The target is Mini-ribonuclease 3 from Mesotoga, or possibly one domain of it. The site is a helical surface where nonpolar side chains lie among charged and polar ones.

Target sequence: MSENSRELSTESMNISDERSGEKLPDVLFQTFADPERLSLDSLSYVGDAVYTLFFRLSTLSRAHRRAGVQHDIVSEYVSARGQHRALEILMPLLTKEEKSLVRRGYNSRGAKKHGDDEDYRMATALEALVGYLYLKGELGHLRELLERVV

The starting minibinder, 94 residues long: SLADRIDDLLDDLFALWFELKADGEAALADEAQALWLRLVDAKDDIDEEDDPELKREFAREIADEYREFLDIAEEAGYPIPDSEENLRAFLRDN

This is the structural model for those sequences.
Amino acid sequence: MSENSRELSTESMNISDERSGEKLPDVLFQTFADPERLSLDSLSYVGDAVYTLFFRLSTLSRAHRRAGVQHDIVSEYVSARGQHRALEILMPLLTKEEKSLVRRGYNSRGAKKHGDDEDYRMATALEALVGYLYLKGELGHLRELLERVV
Amino acid sequence: SLADRIDDLLDDLFALWFELKADGEAALADEAQALWLRLVDAKDDIDEEDDPELKREFAREIADEYREFLDIAEEAGYPIPDSEENLRAFLRDN
């Protein structure tokens, strides 16, 4: 009787993790029909998380079981200066519409939260672009862009 | 709208400013930034203005200042593609 509770827990946990055909959570992969109607601050808020997730995932093999090493590598990419550098790499590759979004992000109220901090404003603009592409469902295009930064 | 057309000018100017900074053309980049800041102010003034004659006056001032910078940028080797056509469309609707 008591042994059955231990034997069931591992199998139930694994089955529960794989039970959903949609993968959890659904909100992680939802799209918006009209993400340009979201505020630039909302786009940057989402984009910050997506950008960080991409680099955390793309650096897993380089960490060699050392989370501190991974943290240092990821921090270089996700810092305001690192994101500004990334935007310099990406800007020539953007469509006219994407460049317009970057401009509006750079000039947003959220980007000016620290005054005229150029790195912060450029990072906010990049995050707005990333959030837009993610919410629009342009994941293939987003992946191609972010791989140019690595 | 007139505000939408100012956004088209701002998009071109921002892209040029970004290129100028990347190329190390600091003085010209500063001029581009000063112009875009004036265009942002002018857009706000136009959005708040109800008098169509004053809107046309703002549009002409924007166009003159923008055209002057286009000439400077082109002489320095940085033309903005289709800028004269975009500027004529901006003025034609006013």
């Amino acid at each position: 009787m008591s042994e059955n509770s231990r034997e069931l827990s591992t199998e139930s946990m694994n089955i529960s993790d794989e039970r959903s055909g949609e993968k959890l959570p659904d909100v992680l992969f939802q799209t918006f029909a009209d993400p340009e109607r979201l505020s630039l601050d909302s786009l940057s808020y989402v984009g910050d998380a997506v950008y960080t997730l991409f680099f955390r995932l793309s650096t897993l093999s380089r960490a060699h079981r050392r989370a501190g090493v991974q943290h240092d590598i990821v921090s270089e990419y996700v810092s305001a200066r690192g994101q500004h550098r990334a935007l310099e790499i990406l800007m020539p590759l953007l469509t006219k519409e994407e460049k317009s979004l970057v401009r509006r992000g750079y000039n947003s109220r959220g980007a000016k939260k620290h005054g005229d901090d150029e790195d912060y404003r450029m990072a906010t603009a990049l995050e707005a672009l990333v959030g837009y592409l993610y919410l629009k469902g342009e994941l293939g295009h987003l992946r191609e862009l972010l791989e140019r930064v690595v | 709208s007139l505000a939408d057309r100012i956004d088209d000018l701002l998009d071109d100017l921002f892209a040029l400013w970004f290129e100028l900074k990347a190329d190390g053309e600091a003085a010209l980049a500063d001029e581009a930034q000063a112009l875009w800041l004036r265009l942002v102010d002018a857009k706000d003034d136009i959005d708040e203005e109800d008098d169509p004659e004053l809107k046309r006056e703002f549009a002409r001032e924007i166009a003159d200042e923008y055209r002057e910078f286009l000439d400077i940028a082109e002489e320095a080797g940085y033309p903005i593609p289709d800028s004269e056509e975009n500027l004529r469309a901006f003025l034609r609707d006013n």

Every structure and outcome here is a computer prediction, and none is a measurement. Each step mutates the binder and compares the variant with the parent sequence, the best design up to that point.

## Step 1: F18Y+K21R

In the binder's first helix, F18 rests against the target's L87, E88, M91 and M122, while K21 forms a salt bridge with target E118. Is F18Y+K21R an upgrade? No, it is a predicted downgrade, and the parent sequence stays.

The variant has no reliable placement on the target. The added hydroxyl may suit a largely nonpolar patch poorly, but the bulkier arginine could also be responsible.

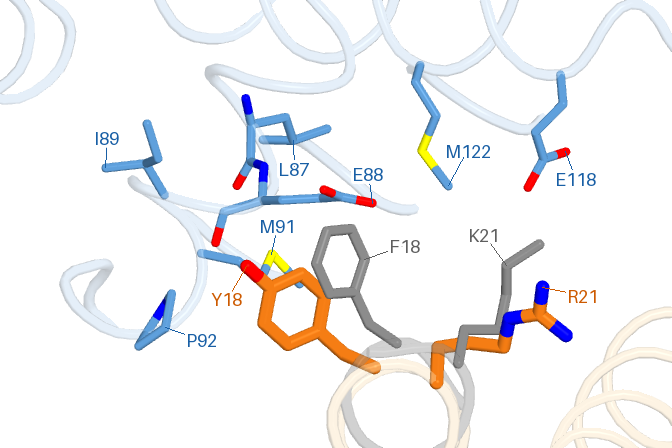
F18Y+K21R laid onto the parent's pose near target L87, E88, M91, E118 and M122, with old side chains gray, new ones orange and target residues blue. Throughout, dashed lines are the polar contacts of just the one model drawn; the discussion ignores those that don't recur across predictions.

## Step 2: F18V

Now F18 alone changes, putting valine opposite the target's L87, E88, M91 and M122. Is the F18V variant worse at binding than the parent sequence? Yes, it is predicted to be worse.

No convincing complex emerges. Valine is still hydrophobic, but it is probably too short to span this patch, and its branching near the backbone is less welcome in a helix.

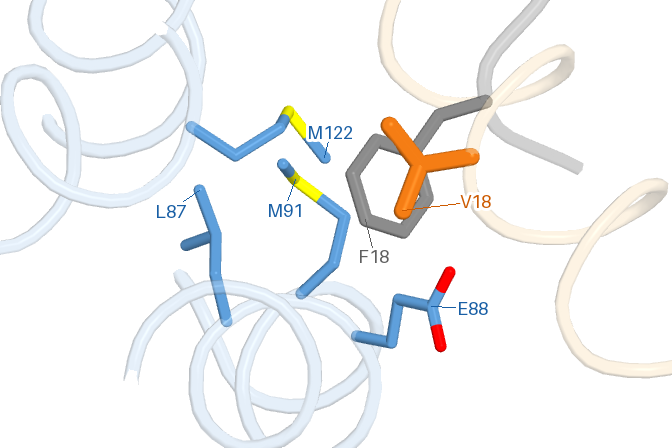
F18V beside target L87, E88, M91 and M122.

## Step 3: W17Y

Next door in the first helix, W17 leans on the target's Y106 and M122. Is the W17Y variant an improvement over the parent sequence for binding the target? Yes, a large predicted improvement, and W17Y is carried forward.

The tyrosine keeps the M122 contact and gives up Y106. Binder K21 switches its salt bridge from target E118 to E88, and binder Q33 gains a hydrogen bond to E118. The smaller ring may let the surrounding polar groups find better partners.

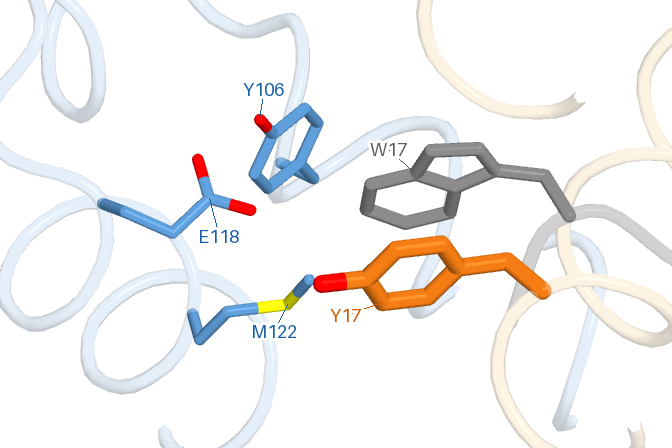
W17Y with target Y106, E118 and M122.

## Step 4: F18N

F18N puts a small amide in place of the ring that covers target L87, E88, M91 and M122. Is it harmful or helpful to the complex? Harmful, and by a wide computed margin.

Where this variant would sit is uncertain. Asparagine probably leaves the leucine and methionines poorly covered, and its polar end would be costly to bury against them.

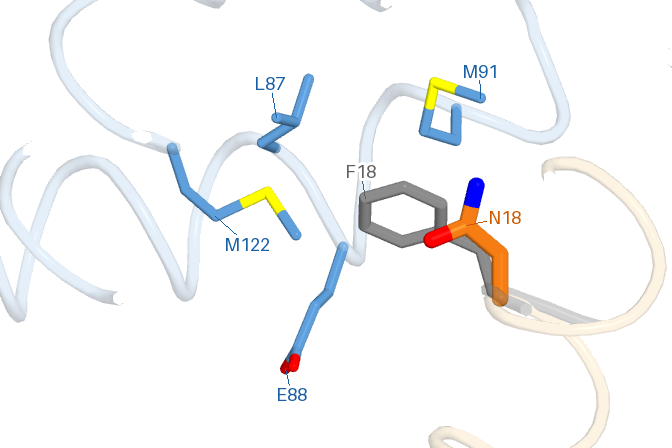
F18N laid onto the parent's pose, facing target L87, E88, M91 and M122.

## Step 5: L10F

L10, in the first helix, lies against target R103. A quick check on L10F: gain, loss, or wash? A predicted loss, so leucine stays.

The phenylalanine reaches both R103 and Y106 on the target, but the binder shifts. Its D7 loses a salt bridge to R103, and its D11 loses hold of target S100. New contacts appear, including a hydrogen bond from binder Y17 to target H84, yet they apparently fail to repay those losses.

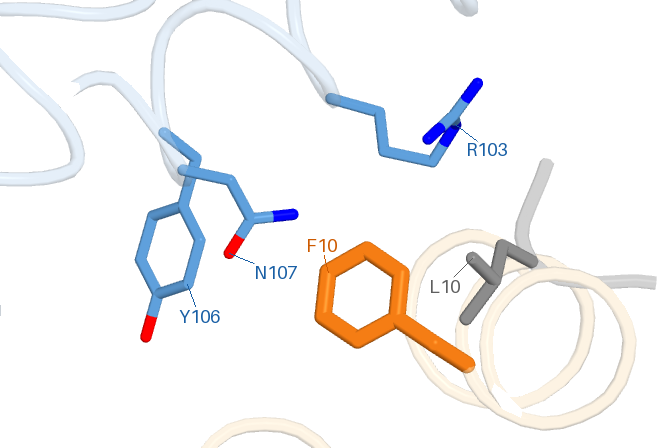
L10F near target R103, Y106 and N107.

## Step 6: D7Y+F14L

Both positions belong to the first helix. D7 pairs with target R103, and F14 nestles among the target's M91, V102, R103, Y106 and M122. Is D7Y+F14L an upgrade? No, it is modelled as a steep downgrade.

The binder finds no dependable position. The pair removes a favorable charge and shrinks a central hydrophobic side chain, and either change could account for the drop.

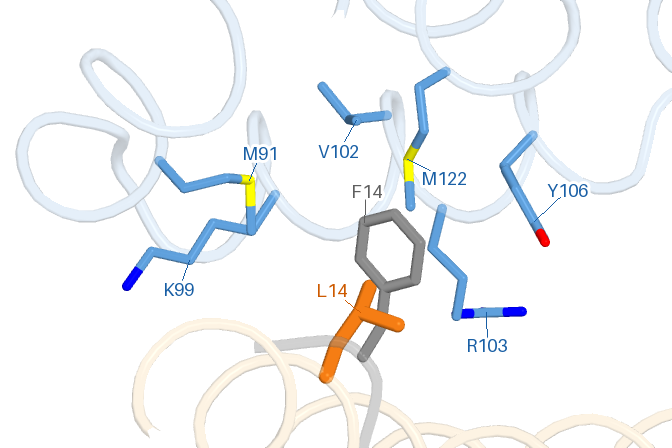
F14L laid onto the parent's pose among target M91, V102, R103, Y106 and M122.

## Step 7: D7Y+F18I

D7Y again replaces the partner of target R103, while F18I replaces the ring on target L87, E88, M91 and M122. Is the D7Y+F18I variant worse at binding than the parent sequence? Yes, far worse in the prediction.

There is no trustworthy arrangement to inspect. A missing salt bridge and thinner hydrophobic coverage are both plausible causes, and this step cannot separate them.

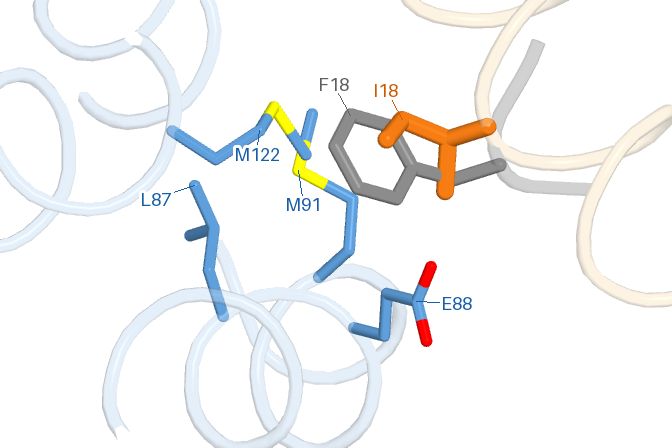
F18I opposite target L87, E88, M91 and M122.

## Step 8: F14W

F14W enlarges the ring that sits among target M91, V102, R103, Y106 and M122. Is this variant an improvement over the parent sequence? No, predicted binding falls a long way.

The complex is no longer well defined. Tryptophan keeps the aromatic character, so the likely difficulty is shape: a hollow that accepts one ring may have no room for two fused rings.

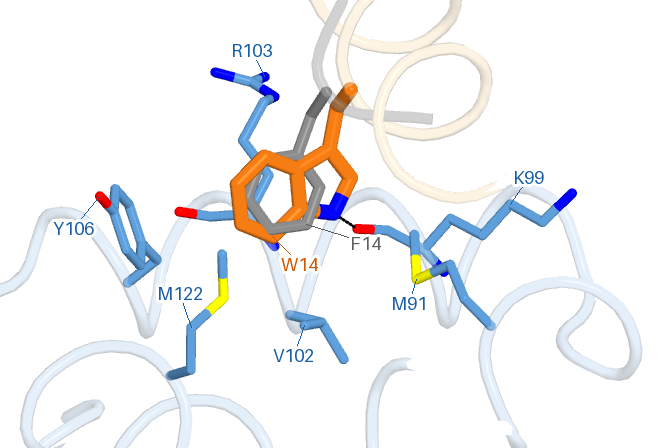
F14W among target M91, V102, R103, Y106 and M122.

## Step 9: F18R+W36L

F18 covers the patch around target L87 and M91, and W36, in the binder's second helix, touches target Y106. Is F18R+W36L harmful or helpful to the complex? Very harmful, according to the calculation.

No clear docking position results. Arginine could in principle pair with target E88, but it also brings charge to a mostly greasy surface, while leucine offers Y106 less area. Both may contribute.

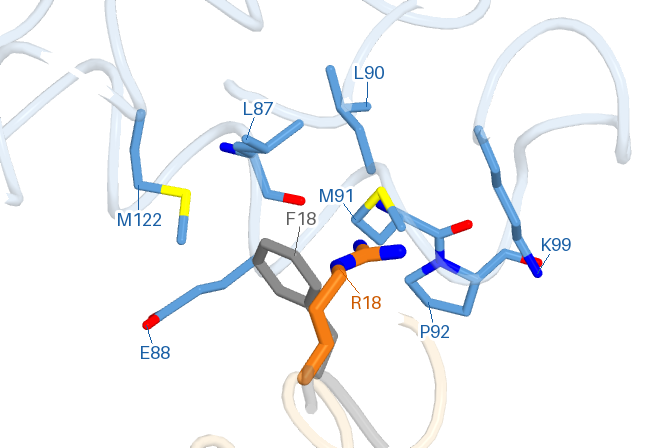
F18R laid onto the parent's pose near target L87, E88, M91 and M122.

## Step 10: L10Y

Return to L10 and its contact with target R103. Is L10Y a gain, a loss, or a wash? A heavy predicted loss.

The variant cannot be placed with any certainty. Since phenylalanine also loses here, a reasonable inference is that an aromatic ring is too bulky beside R103, and that the hydroxyl adds to the trouble.

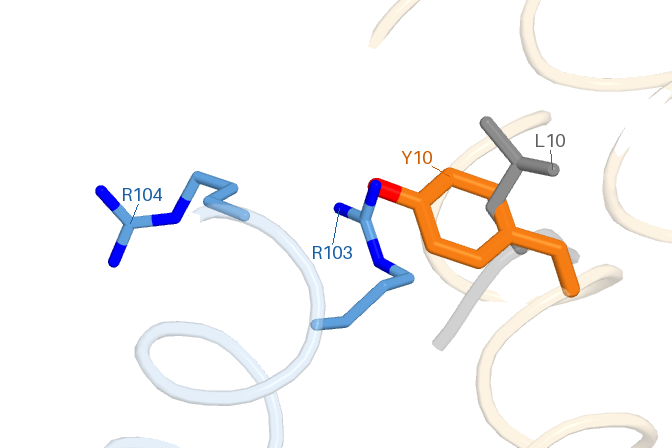
L10Y laid onto the parent's pose beside target R103 and R104.

## Step 11: D11L+V40L

D11, in the first helix, touches and hydrogen-bonds to target S100 and forms a salt bridge with R103. V40, in the second, only grazes target N107. Is D11L+V40L an upgrade? No, the prediction is a severe downgrade, and neither mutation is kept.

The modelled binder has no settled orientation. Lost polar contacts at position 11 or crowding at position 40 might be responsible, but this pair alone cannot tell us which.

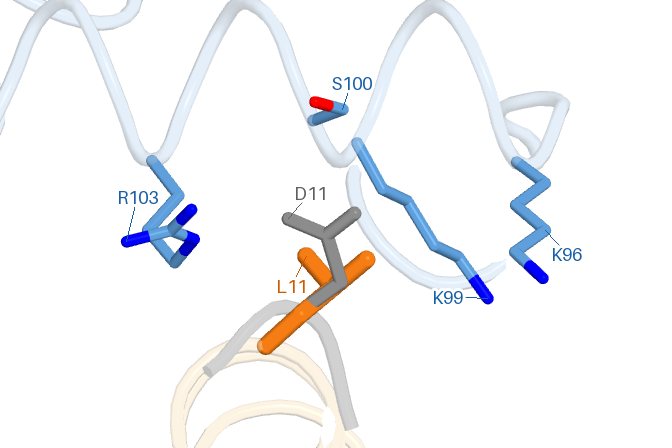
D11L with target K96, K99, S100 and R103.

## Step 12: F14Y

F14Y adds just a hydroxyl to the ring surrounded by target M91, V102, R103, Y106 and M122. Is this variant worse at binding than the parent sequence? Yes, it is expected to be much worse.

No reliable pose comes out. The tip of the ring probably points into a tight nonpolar space, where a hydroxyl would shed its water without finding a good partner.

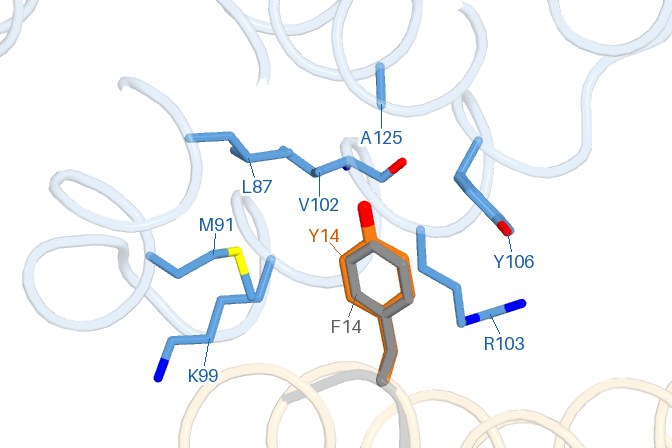
F14Y laid onto the parent's pose among target L87, M91, V102, R103 and Y106.

## Step 13: F14Q+Q33R

F14 occupies the hollow by target M91 and V102, while Q33, in the second helix, hydrogen-bonds to target Y106 and E118. Is F14Q+Q33R an improvement over the parent sequence? No, it is a major computed setback.

The new contacts are too uncertain to read. Glutamine presumably cannot replace the ring's packing, and arginine may be too long to preserve the bonds at position 33, though their shares are unknown.

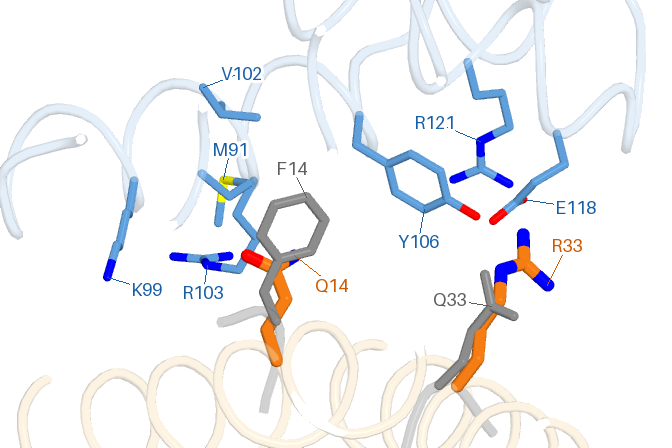
F14Q+Q33R laid onto the parent's pose near target M91, V102, Y106, E118 and R121.

## Step 14: F14D

F14D puts a short acid where the ring meets target M91, V102, R103, Y106 and M122. Is that harmful or helpful to the complex? Strongly harmful, as modelled.

The binder lacks a credible position. Although R103 offers a positive charge nearby, it probably cannot offset losing the ring and burying a carboxylate beside methionine and valine.

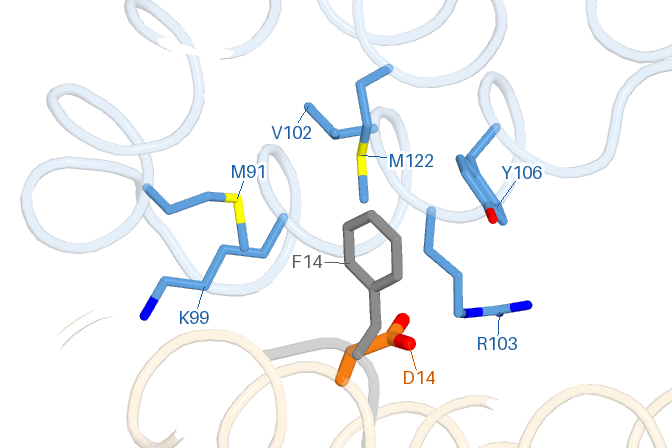
F14D laid onto the parent's pose among target M91, V102, R103 and Y106.

## Step 15: L10Y+Y17M

In the first helix, L10 touches target R103 and Y17 touches target M122. A quick check on L10Y+Y17M: gain, loss, or wash? A large predicted loss.

No well-defined complex appears. L10Y does comparable damage alone and may explain the result, so we learn little about methionine at position 17.

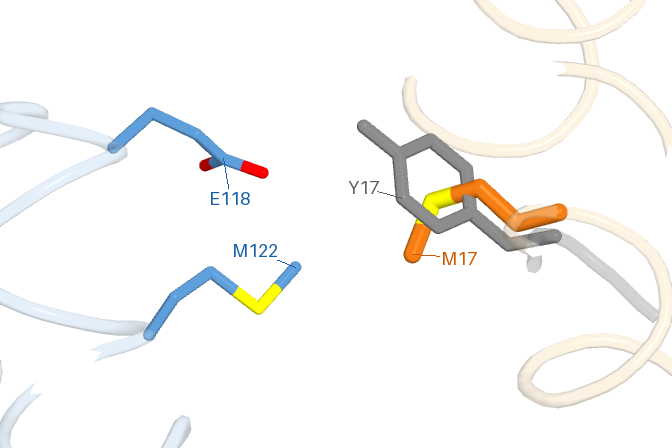
Y17M beside target E118 and M122.

## Step 16: D11L+W36H

D11 makes its polar contacts with target S100 and R103, and W36 rests on target Y106 from the second helix. Is D11L+W36H an upgrade? Yes, a large predicted upgrade, and both mutations join the parent sequence.

L11 lies against the target's K96, K99, S100 and R103, plausibly using the long hydrocarbon stems of lysine and arginine. H36 keeps the Y106 contact and adds a hydrogen bond to R103. Elsewhere, binder Y17 gains hydrogen bonds to target H84 and E88, and binder L37 meets Y106.

Neither mutation can take the credit alone. D11L also appears in step 11, which suggests either that V40L is the problem there or that L11 needs H36, perhaps to give R103 a replacement polar partner.

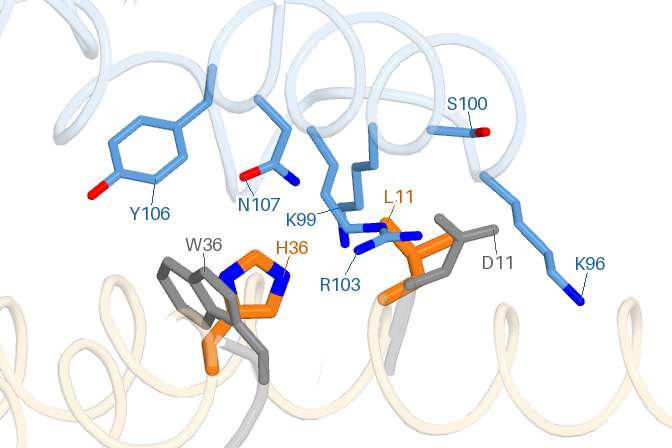
D11L+W36H with target K96, K99, S100, R103 and Y106.

## Step 17: D8A+F18I

In the first helix, D8 forms a salt bridge with target K96, and F18 still covers target L87, E88, M91 and M122. Is the D8A+F18I variant worse at binding than the parent sequence? Yes, it is predicted to be far worse.

A8 makes no lasting contact with the target, and I18 keeps E88, M91 and M122 but misses L87. Binder Y17 loses target H84, E88 and M122 and bonds to E118 instead, while binder K21 picks up H84 and E118. The lost salt bridge and the smaller side chain at position 18 may both contribute to the decline.

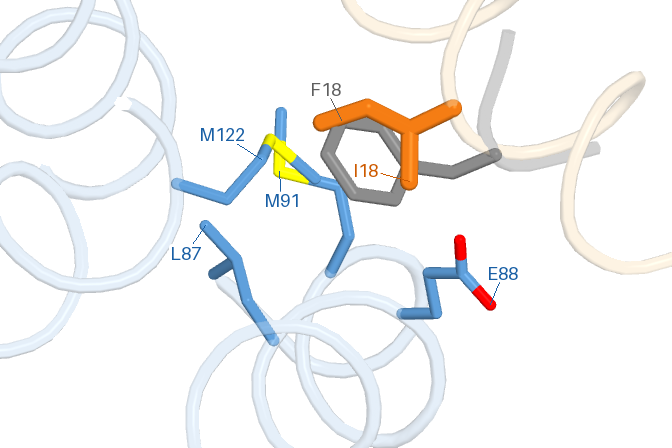
F18I near target L87, E88, M91 and M122.

## What this target wants from a binder

The best design of the series carries D11L+W17Y+W36H. It is predicted to bind far better than the starting design, with a confidently modelled interface.

Final sequence: SLADRIDDLLLDLFALYFELKADGEAALADEAQALHLRLVDAKDDIDEEDDPELKREFAREIADEYREFLDIAEEAGYPIPDSEENLRAFLRDN

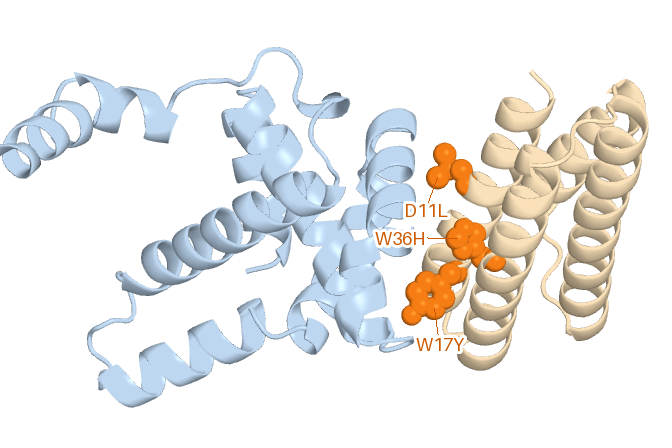
The whole final complex, with the target pale blue, the binder pale orange and the side chains that differ from the start as orange spheres.

The predictions favor phenylalanine at binder positions 14 and 18, covering the target's L87, M91, V102, Y106 and M122 between them. Every variant that replaces either ring fares worse, whether the substitute is smaller, larger, polar or charged, although several of those variants carry a second mutation. At position 17 they favor tyrosine over tryptophan, and in the final design its ring touches target M122 while it hydrogen-bonds to H84 and E88.

Around target R103, the favored binder has leucine at position 10, with leucine at 11 and histidine at 36 taken as a pair. Polar contacts complete the interface: binder D7, D8 and K21 pair with target R103, K96 and E88 respectively, and binder Q33 bonds to target Y106 and E118. These four are mutated only alongside a phenylalanine, so their individual worth is uncertain.

The predictions argue against aromatic rings at position 10 and against disturbing either phenylalanine, even by a single hydroxyl at position 14. More tentatively, they discourage extra bulk at position 40, next to target N107.